User: How does a nanobody grip a mostly helical surface where exposed leucine and isoleucine lie between basic and acidic side chains? It has to cover the hydrocarbon without stranding the neighboring charges. The target is a Gram-negative pili assembly chaperone from Prochlorococcus.

Target sequence: MNKSLTISDSLIGSLCREIEYIRHRYKTVTISLQNSKDKILRERLLNEIISLKQRRLELIDISEQFRSKFQSSISKLFLYELCNRPL

Starting nanobody: QVQLQESGGGLVQAGGSLRLSCAASGSIDPIYRMGWYRQAPGKQRELVAHSTNAGRTDYADSVKGRFTISRDNAKNTVYLQMNSLKPEDTAVYYCNAEIYVPSGSVYNYWGQGTQVTVSS

Backbone model:
């Protein structure tokens, strides 16, 4: 097989921005939840937390595939590390 | 605390089939990887198959083409369809769930195991 699996740096950059957005949003929602007593707002915040956690897992899975299929790209390693940092 | 409940083991003749199920309960965080390991007496535990939340699967070479893992994310349940069973497949089968938490830690949870015995 001579197939080159090429992932553009712009795609990797977009995924990095997405995980950074998830991290920032998770922090914001968590603080809002701690300060909120309104039942409807709390439900929406909890649902968003669930969605953020699920999307992070999708990005983790993507980053694991990149590591297994593509050697030692700084961009791919960076994505992997960003996804594995605490939220 | 996450709990794993396994079912579907038993005694079967060589060439037969079994379907294992494992349901996870009690998880606050989404489960990244669910799967099956097995251990025969006197041997080390080995991976049989696992599936990620996105459906990416991996199989031990000894079971490829005979076993199929599937996963129902809504029920936090993983299934192992075991076809063309051989006496060498005789083992205790353990369910495993790998969970990422917000702190960045990864926790592994294990079931108590279910016996699969394949007679000649």
């Amino acid at each position: 097989m001579n197939k080159s699996l090429t992932i553009s740096d712009s795609l990797i950059g977009s995924l990095c921005r997405e995980i950074e957005y998830i991290r920032h949003r998770y922090k914001t929602v968590t603080i809002s939840l701690q300060n909120s007593k309104d039942k409807i707002l709390r439900e929406r915040l909890l649902n968003e937390i669930i969605s953020l956690k699920q999307r992070r897992l999708e990005l983790i899975d993507i980053s694991e595939q990149f590591r297994s299929k593509f050697q030692s790209s700084i961009s791919k390693l960076f994505l992997y590390e960003l996804c594995n940092r605490p939220l | 605390q996450v709990q794993l409940q396994e079912s579907g083991g038993g005694l079967v003749q060589a060439g037969g089939s079994l379907r294992l199920s494992c349901a996870a309960s009690g998880s606050i965080d989404p489960i990244y990887r669910m799967g099956w390991y097995r251990q025969a007496p006197g041997k080390q535990r080995e991976l049989v198959a696992h599936s990620t939340n996105a459906g990416r699967t991996d199989y031990a070479d000894s079971v490829k083409g005979r076993f199929t893992i599937s996963r129902d994310n809504a029920k936090n349940t993983v299934y192992l369809q075991m076809n063309s069973l051989k006496p060498e497949d005789t083992a205790v089968y353990y369910c495993n769930a790998e969970i990422y938490v917000p702190s960045g830690s990864v926790y592994n949870y294990w079931g108590q195991g279910t016996q699969v015995t394949v007679s000649s």

Model: The structures are modeled rather than measured, so every effect on binding is a prediction. Numbering runs sequentially along each chain, not by an antibody scheme. Initially, binder P30, Y32, N53 and Y100 gather around target L57. Binder D29 pairs with target K53, while binder Y32, T52 and R56 make polar contacts with target D61. Each mutant is built from and compared with the incumbent, the best design so far.

User: What happens with Y32→L, S103→G and G104→E?

Model: This mutant is far less likely to bind, by the model, and has no reliable placement. In CDR1, Y32 covers target L57 and I60 and hydrogen-bonds to D61, a bond leucine cannot make. The two CDR3 positions originally only graze the target, but their share of the loss cannot be separated.

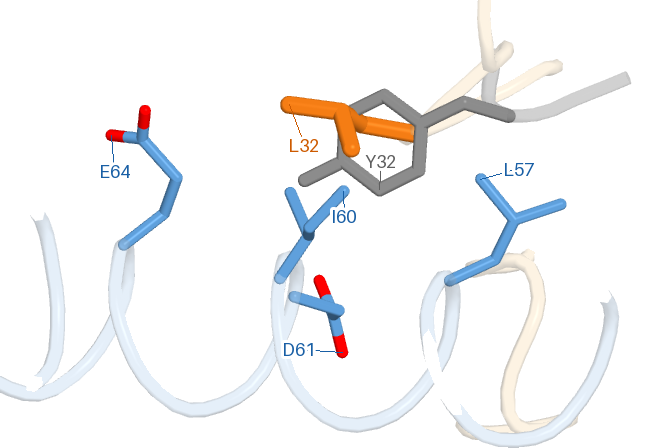
Y32→L near target L57, I60, D61 and E64, with the old side chain gray, the new one orange and target residues blue. The close-ups each come from a single predicted structure, whose polar contacts are dashed; a bond that most other predictions lack is treated as absent in the text.

User: And A54→S?

Model: Predicted binding is about the same. In CDR2, serine turns a glancing contact with target D61 into a hydrogen bond, perhaps adding little because that carboxylate already has several partners. The starting design remains the incumbent.

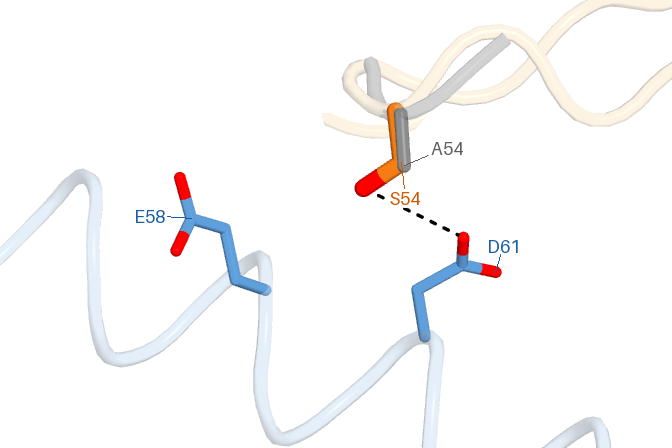
A54→S beside target E58 and D61.

User: What about P30→V, Y32→R and N53→F?

Model: Together they are predicted to impair binding severely, and no convincing complex emerges. All three original residues, in CDR1 and CDR2, rest against target L57, so reshaping them at once may spoil the fit around it.

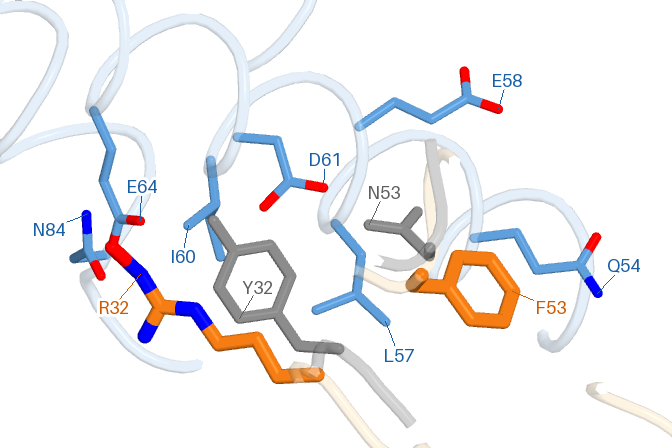
Y32→R and N53→F near target L57, I60 and D61.

User: How do Y32→K, Y100→L and S103→I fare?

Model: By the model, this mutant is less likely to bind. Binder K32 forms a salt bridge with target E64 but gives up tyrosine's contacts with I60 and D61. In CDR3, L100 also leaves target I60, and I103 merely brushes target P86. Binder T52 loses its hydrogen bond to target D61, and new polar contacts from binder N53 and R56 apparently fail to compensate.

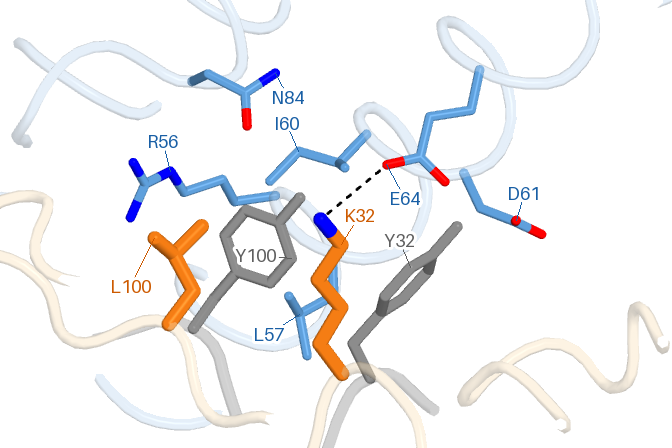
Y32→K and Y100→L around target L57, I60, D61 and E64.

User: What comes of D29→E, Y100→I and S103→F?

Model: The model makes binding much less likely and cannot place the nanobody with confidence. Glutamate lengthens the CDR1 side chain paired with target K53, isoleucine replaces a ring lying on target L57 and I60, and phenylalanine adds bulk near target P86. Any of these could contribute.

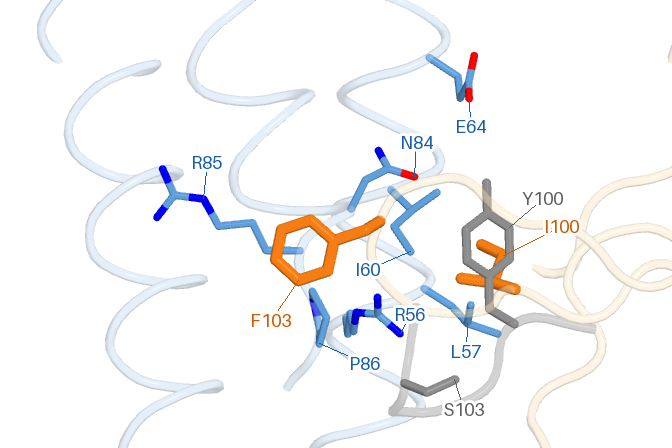
Y100→I and S103→F, overlaid on the incumbent's pose near target L57, I60 and P86.

User: And D29→I, Y32→K and R56→E?

Model: These are predicted to impair binding greatly, leaving the pose uncertain. They remove the acid paired with target K53 and the ring covering target L57 and I60. In CDR2, glutamate replaces an arginine paired with target D61, plausibly turning attraction into repulsion.

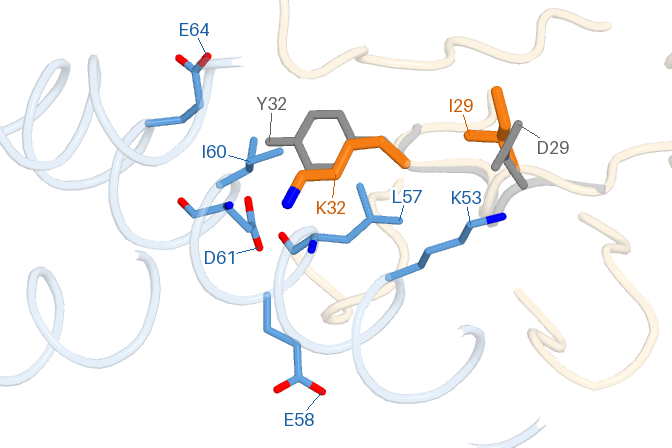
Y32→K and D29→I, overlaid on the incumbent's pose near target K53, L57 and D61.

User: What does I28→D do?

Model: It is predicted to improve binding, and this mutant becomes the incumbent. Either CDR1 residue only skims target K53, although an acid may suit that neighborhood. The new contacts arise elsewhere: binder Y32 packs against and hydrogen-bonds to target E64, and binder R33 forms a salt bridge with it. How the substitution brings this about is unclear.

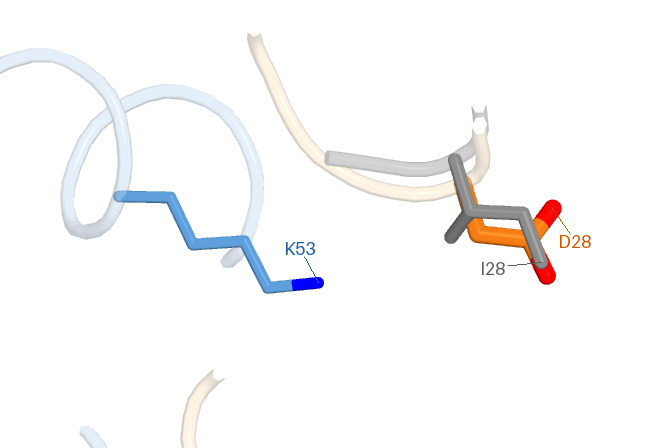
I28→D near target K53.

User: How about R33→I, N53→Q and R56→K?

Model: Binding becomes far less likely, by the model, with no dependable pose. Isoleucine cannot keep binder R33's salt bridge to target E64. Lysine retains binder R56's charge but may not span target D61 and E64 as arginine does, while glutamine lengthens a side chain touching target L57. Their separate effects are unknown.

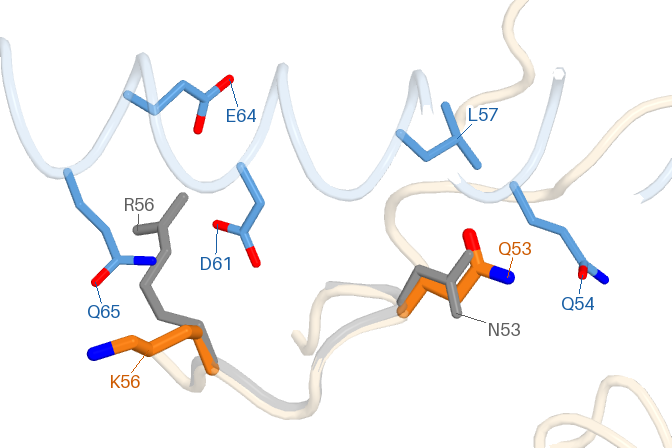
R56→K and N53→Q, overlaid on the incumbent's pose near target L57, D61 and E64.

User: And Y100→R?

Model: This mutant is more likely to bind, by the model, and takes over as incumbent, keeping D28. Tyrosine lies against target L57 and I60; arginine retains the I60 contact, pairs with E64 and hydrogen-bonds to N84. Its hydrocarbon stem and charged tip seem to suit this border between nonpolar and acidic surface. Binder P102 also gains packing against target L87.

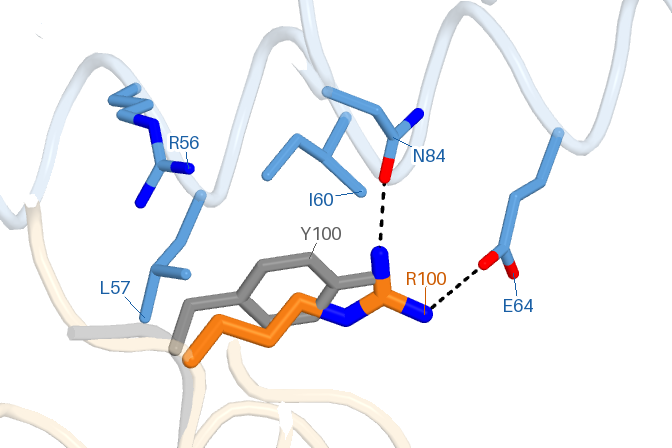
Y100→R among target L57, I60, E64 and N84.

User: What follows from T52→R, R56→H and P102→Y?

Model: The combination is predicted to impair binding sharply, and the complex is unresolved. In CDR2, it replaces threonine's hydrogen bond to target D61 and arginine's salt bridges to target D61 and E64, which a shorter, mostly neutral histidine is unlikely to match. CDR3 also loses the proline nestled against target Y26, K53 and L87.

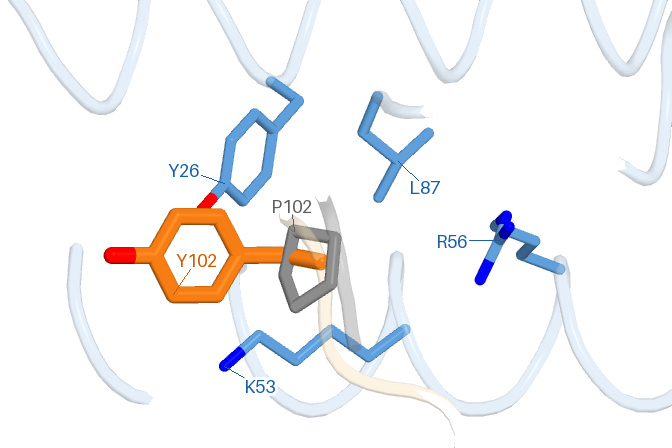
P102→Y near target Y26, K53, R56 and L87.

User: What about D28→N?

Model: The mutant is about as likely to bind, by the model, so D28 stays. Both residues scarcely reach target K53, suggesting that a negative charge is not essential here.

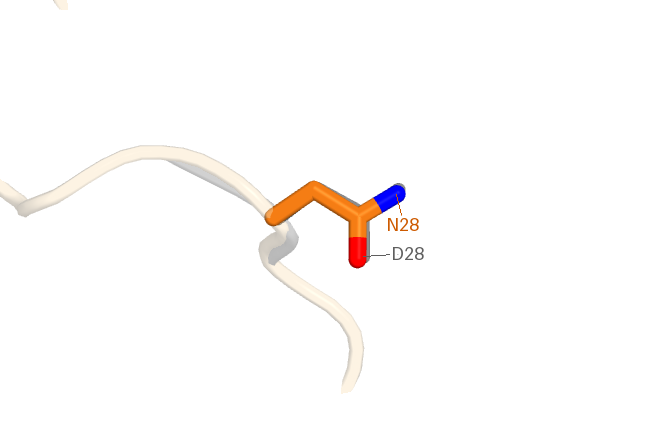
D28→N, with no target residue close enough to draw.

User: And P102→F?

Model: Phenylalanine is predicted to impair binding. It contacts target I22, Y26, L52, K53 and R56, but loses proline's packing and backbone hydrogen bond with target L87. Proline may hold CDR3 in a shape that permits this bond, which broader packing does not seem to replace.

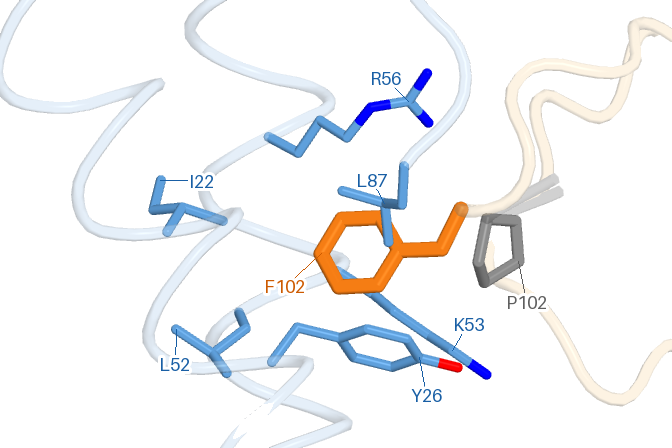
P102→F among target I22, Y26, L52, K53 and L87.

User: How does P30→F fare?

Model: It leaves the nanobody far less likely to bind, by the model, without a credible pose. Binder P30 fits against target K53, Q54 and L57. A large aromatic ring may crowd that helix, or CDR1 may depend on proline's rigidity.

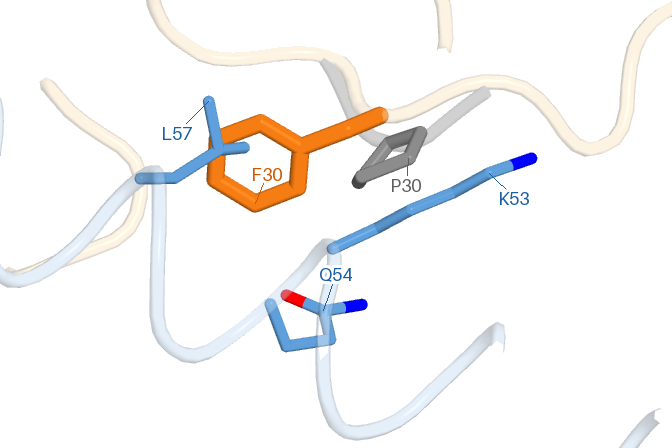
P30→F, overlaid on the incumbent's pose beside target K53, Q54 and L57.

User: What about R33→N, A54→G and S103→G?

Model: These are predicted to impair binding heavily, and no trustworthy arrangement appears. Asparagine cannot supply binder R33's salt bridge to target E64. The other two positions hardly touch the target, though glycines could loosen CDR2 and CDR3.

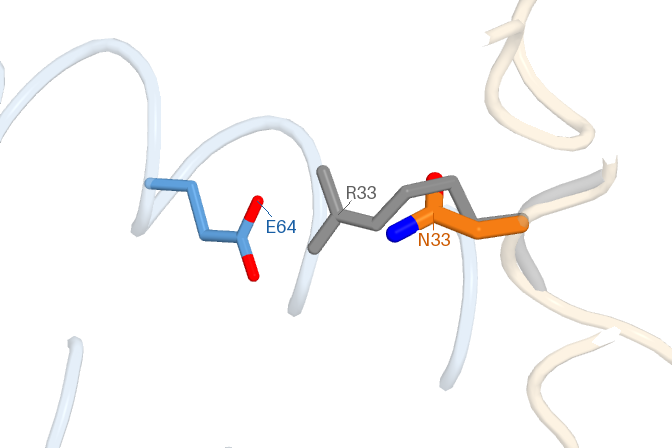
R33→N, overlaid on the incumbent's pose near target E64.

User: And P30→D, P102→R and S103→G?

Model: By the model, binding is much less likely, and the placement is uncertain. Both prolines flanking target K53 disappear, and glycine adds flexibility near target P86. This agrees with the single substitutions at those prolines, though it isolates no cause.

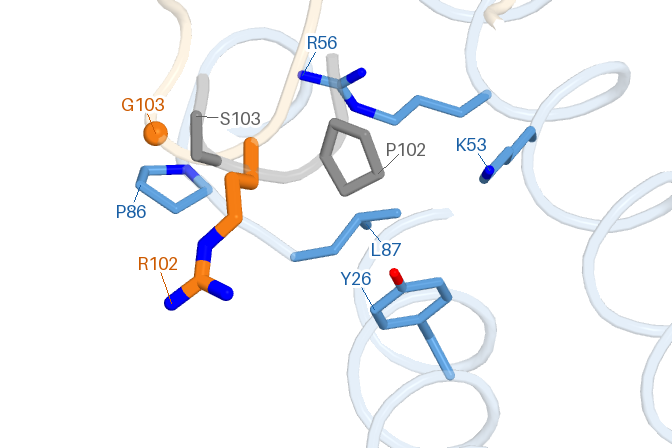
P102→R and S103→G, overlaid on the incumbent's pose near target Y26, K53, P86 and L87.

User: What does D28→Q do?

Model: Predicted binding is essentially unchanged, and the incumbent stands. Glutamine, like aspartate, only grazes target K53. With aspartate, asparagine and glutamine comparable, the advantage over isoleucine may come from polarity.

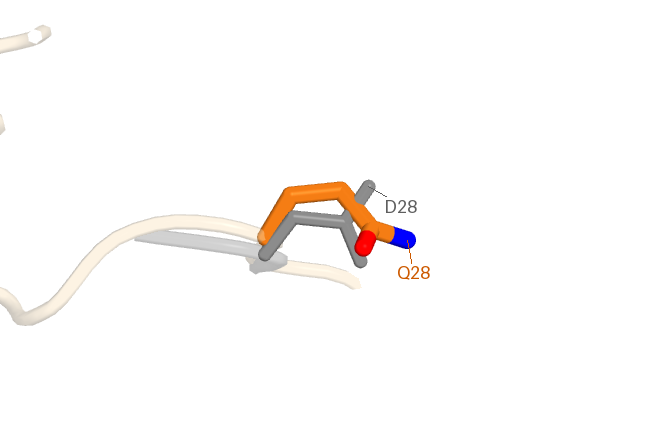
D28→Q, with no target residue within drawing range.

User: How about R100→L?

Model: Leucine is predicted to impair binding. It covers target L57 and I60 but gives up arginine's polar links to E64 and N84. Binder V101 also loses its backbone hydrogen bond to target R56. These losses together may outweigh the hydrogen bond that binder Y32 regains with target D61.

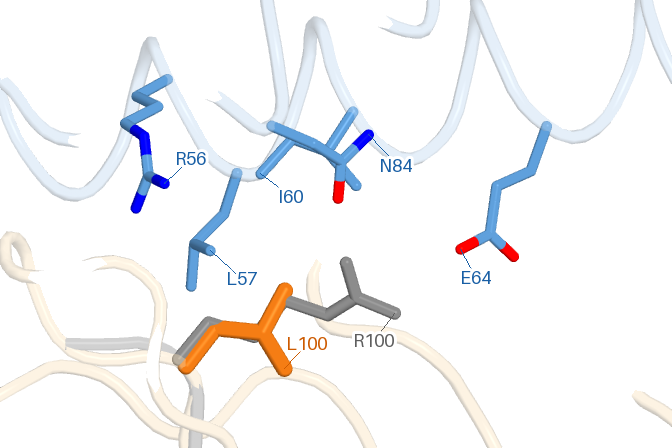
R100→L among target R56, L57, I60, E64 and N84.

User: And N53→I, A54→S and R100→P?

Model: This mutant is more likely to bind, by the model, and becomes the incumbent. Binder I53 packs against target L57, where asparagine only brushed target Q54, and binder S54 and Y32 gain hydrogen bonds to target D61. Binder P100 trades arginine's contacts for packing on target L57, yet binder V101's backbone bond survives, unlike with leucine. No substitution can take sole credit, and A54→S alone makes little difference in the starting design.

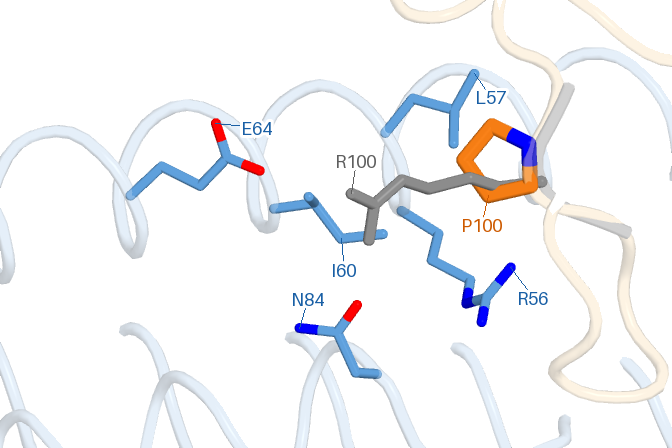
R100→P among target R56, L57, I60, E64 and N84.

User: Which design is best overall?

Model: The one carrying I28→D, N53→I, A54→S and Y100→P. By the model, it is far more likely to bind than the start, and its interface is confidently predicted.

Final sequence: QVQLQESGGGLVQAGGSLRLSCAASGSDDPIYRMGWYRQAPGKQRELVAHSTISGRTDYADSVKGRFTISRDNAKNTVYLQMNSLKPEDTAVYYCNAEIPVPSGSVYNYWGQGTQVTVSS

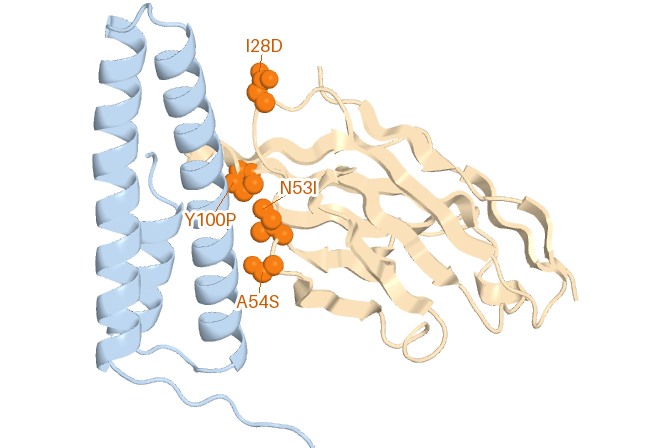
The whole final complex, with the target pale blue, the binder pale orange and side chains that differ from the start as orange spheres.

User: What does this target want from a binder?

Model: The predictions favor nonpolar cover for target L57, supplied by binder P30, Y32, I53 and P100. Alongside it, target D61 and E64 take hydroxyls from binder Y32, T52 and S54 and salt bridges from binder R33 and R56. Binder D29 answers target K53, while the backbones of binder V101 and P102 hold target R56 and L87, respectively. Binder position 28 does better with a polar residue, and position 100 accepts arginine or, alongside I53 and S54, proline.

The predictions argue against phenylalanine in place of binder P30 or P102, and against leucine in place of binder R100. They also discourage replacing binder Y32, R33 or R56, although that evidence comes only from combined substitutions. Overall, they favor added packing that preserves the backbone hydrogen bonds and keeps the target's acids partnered.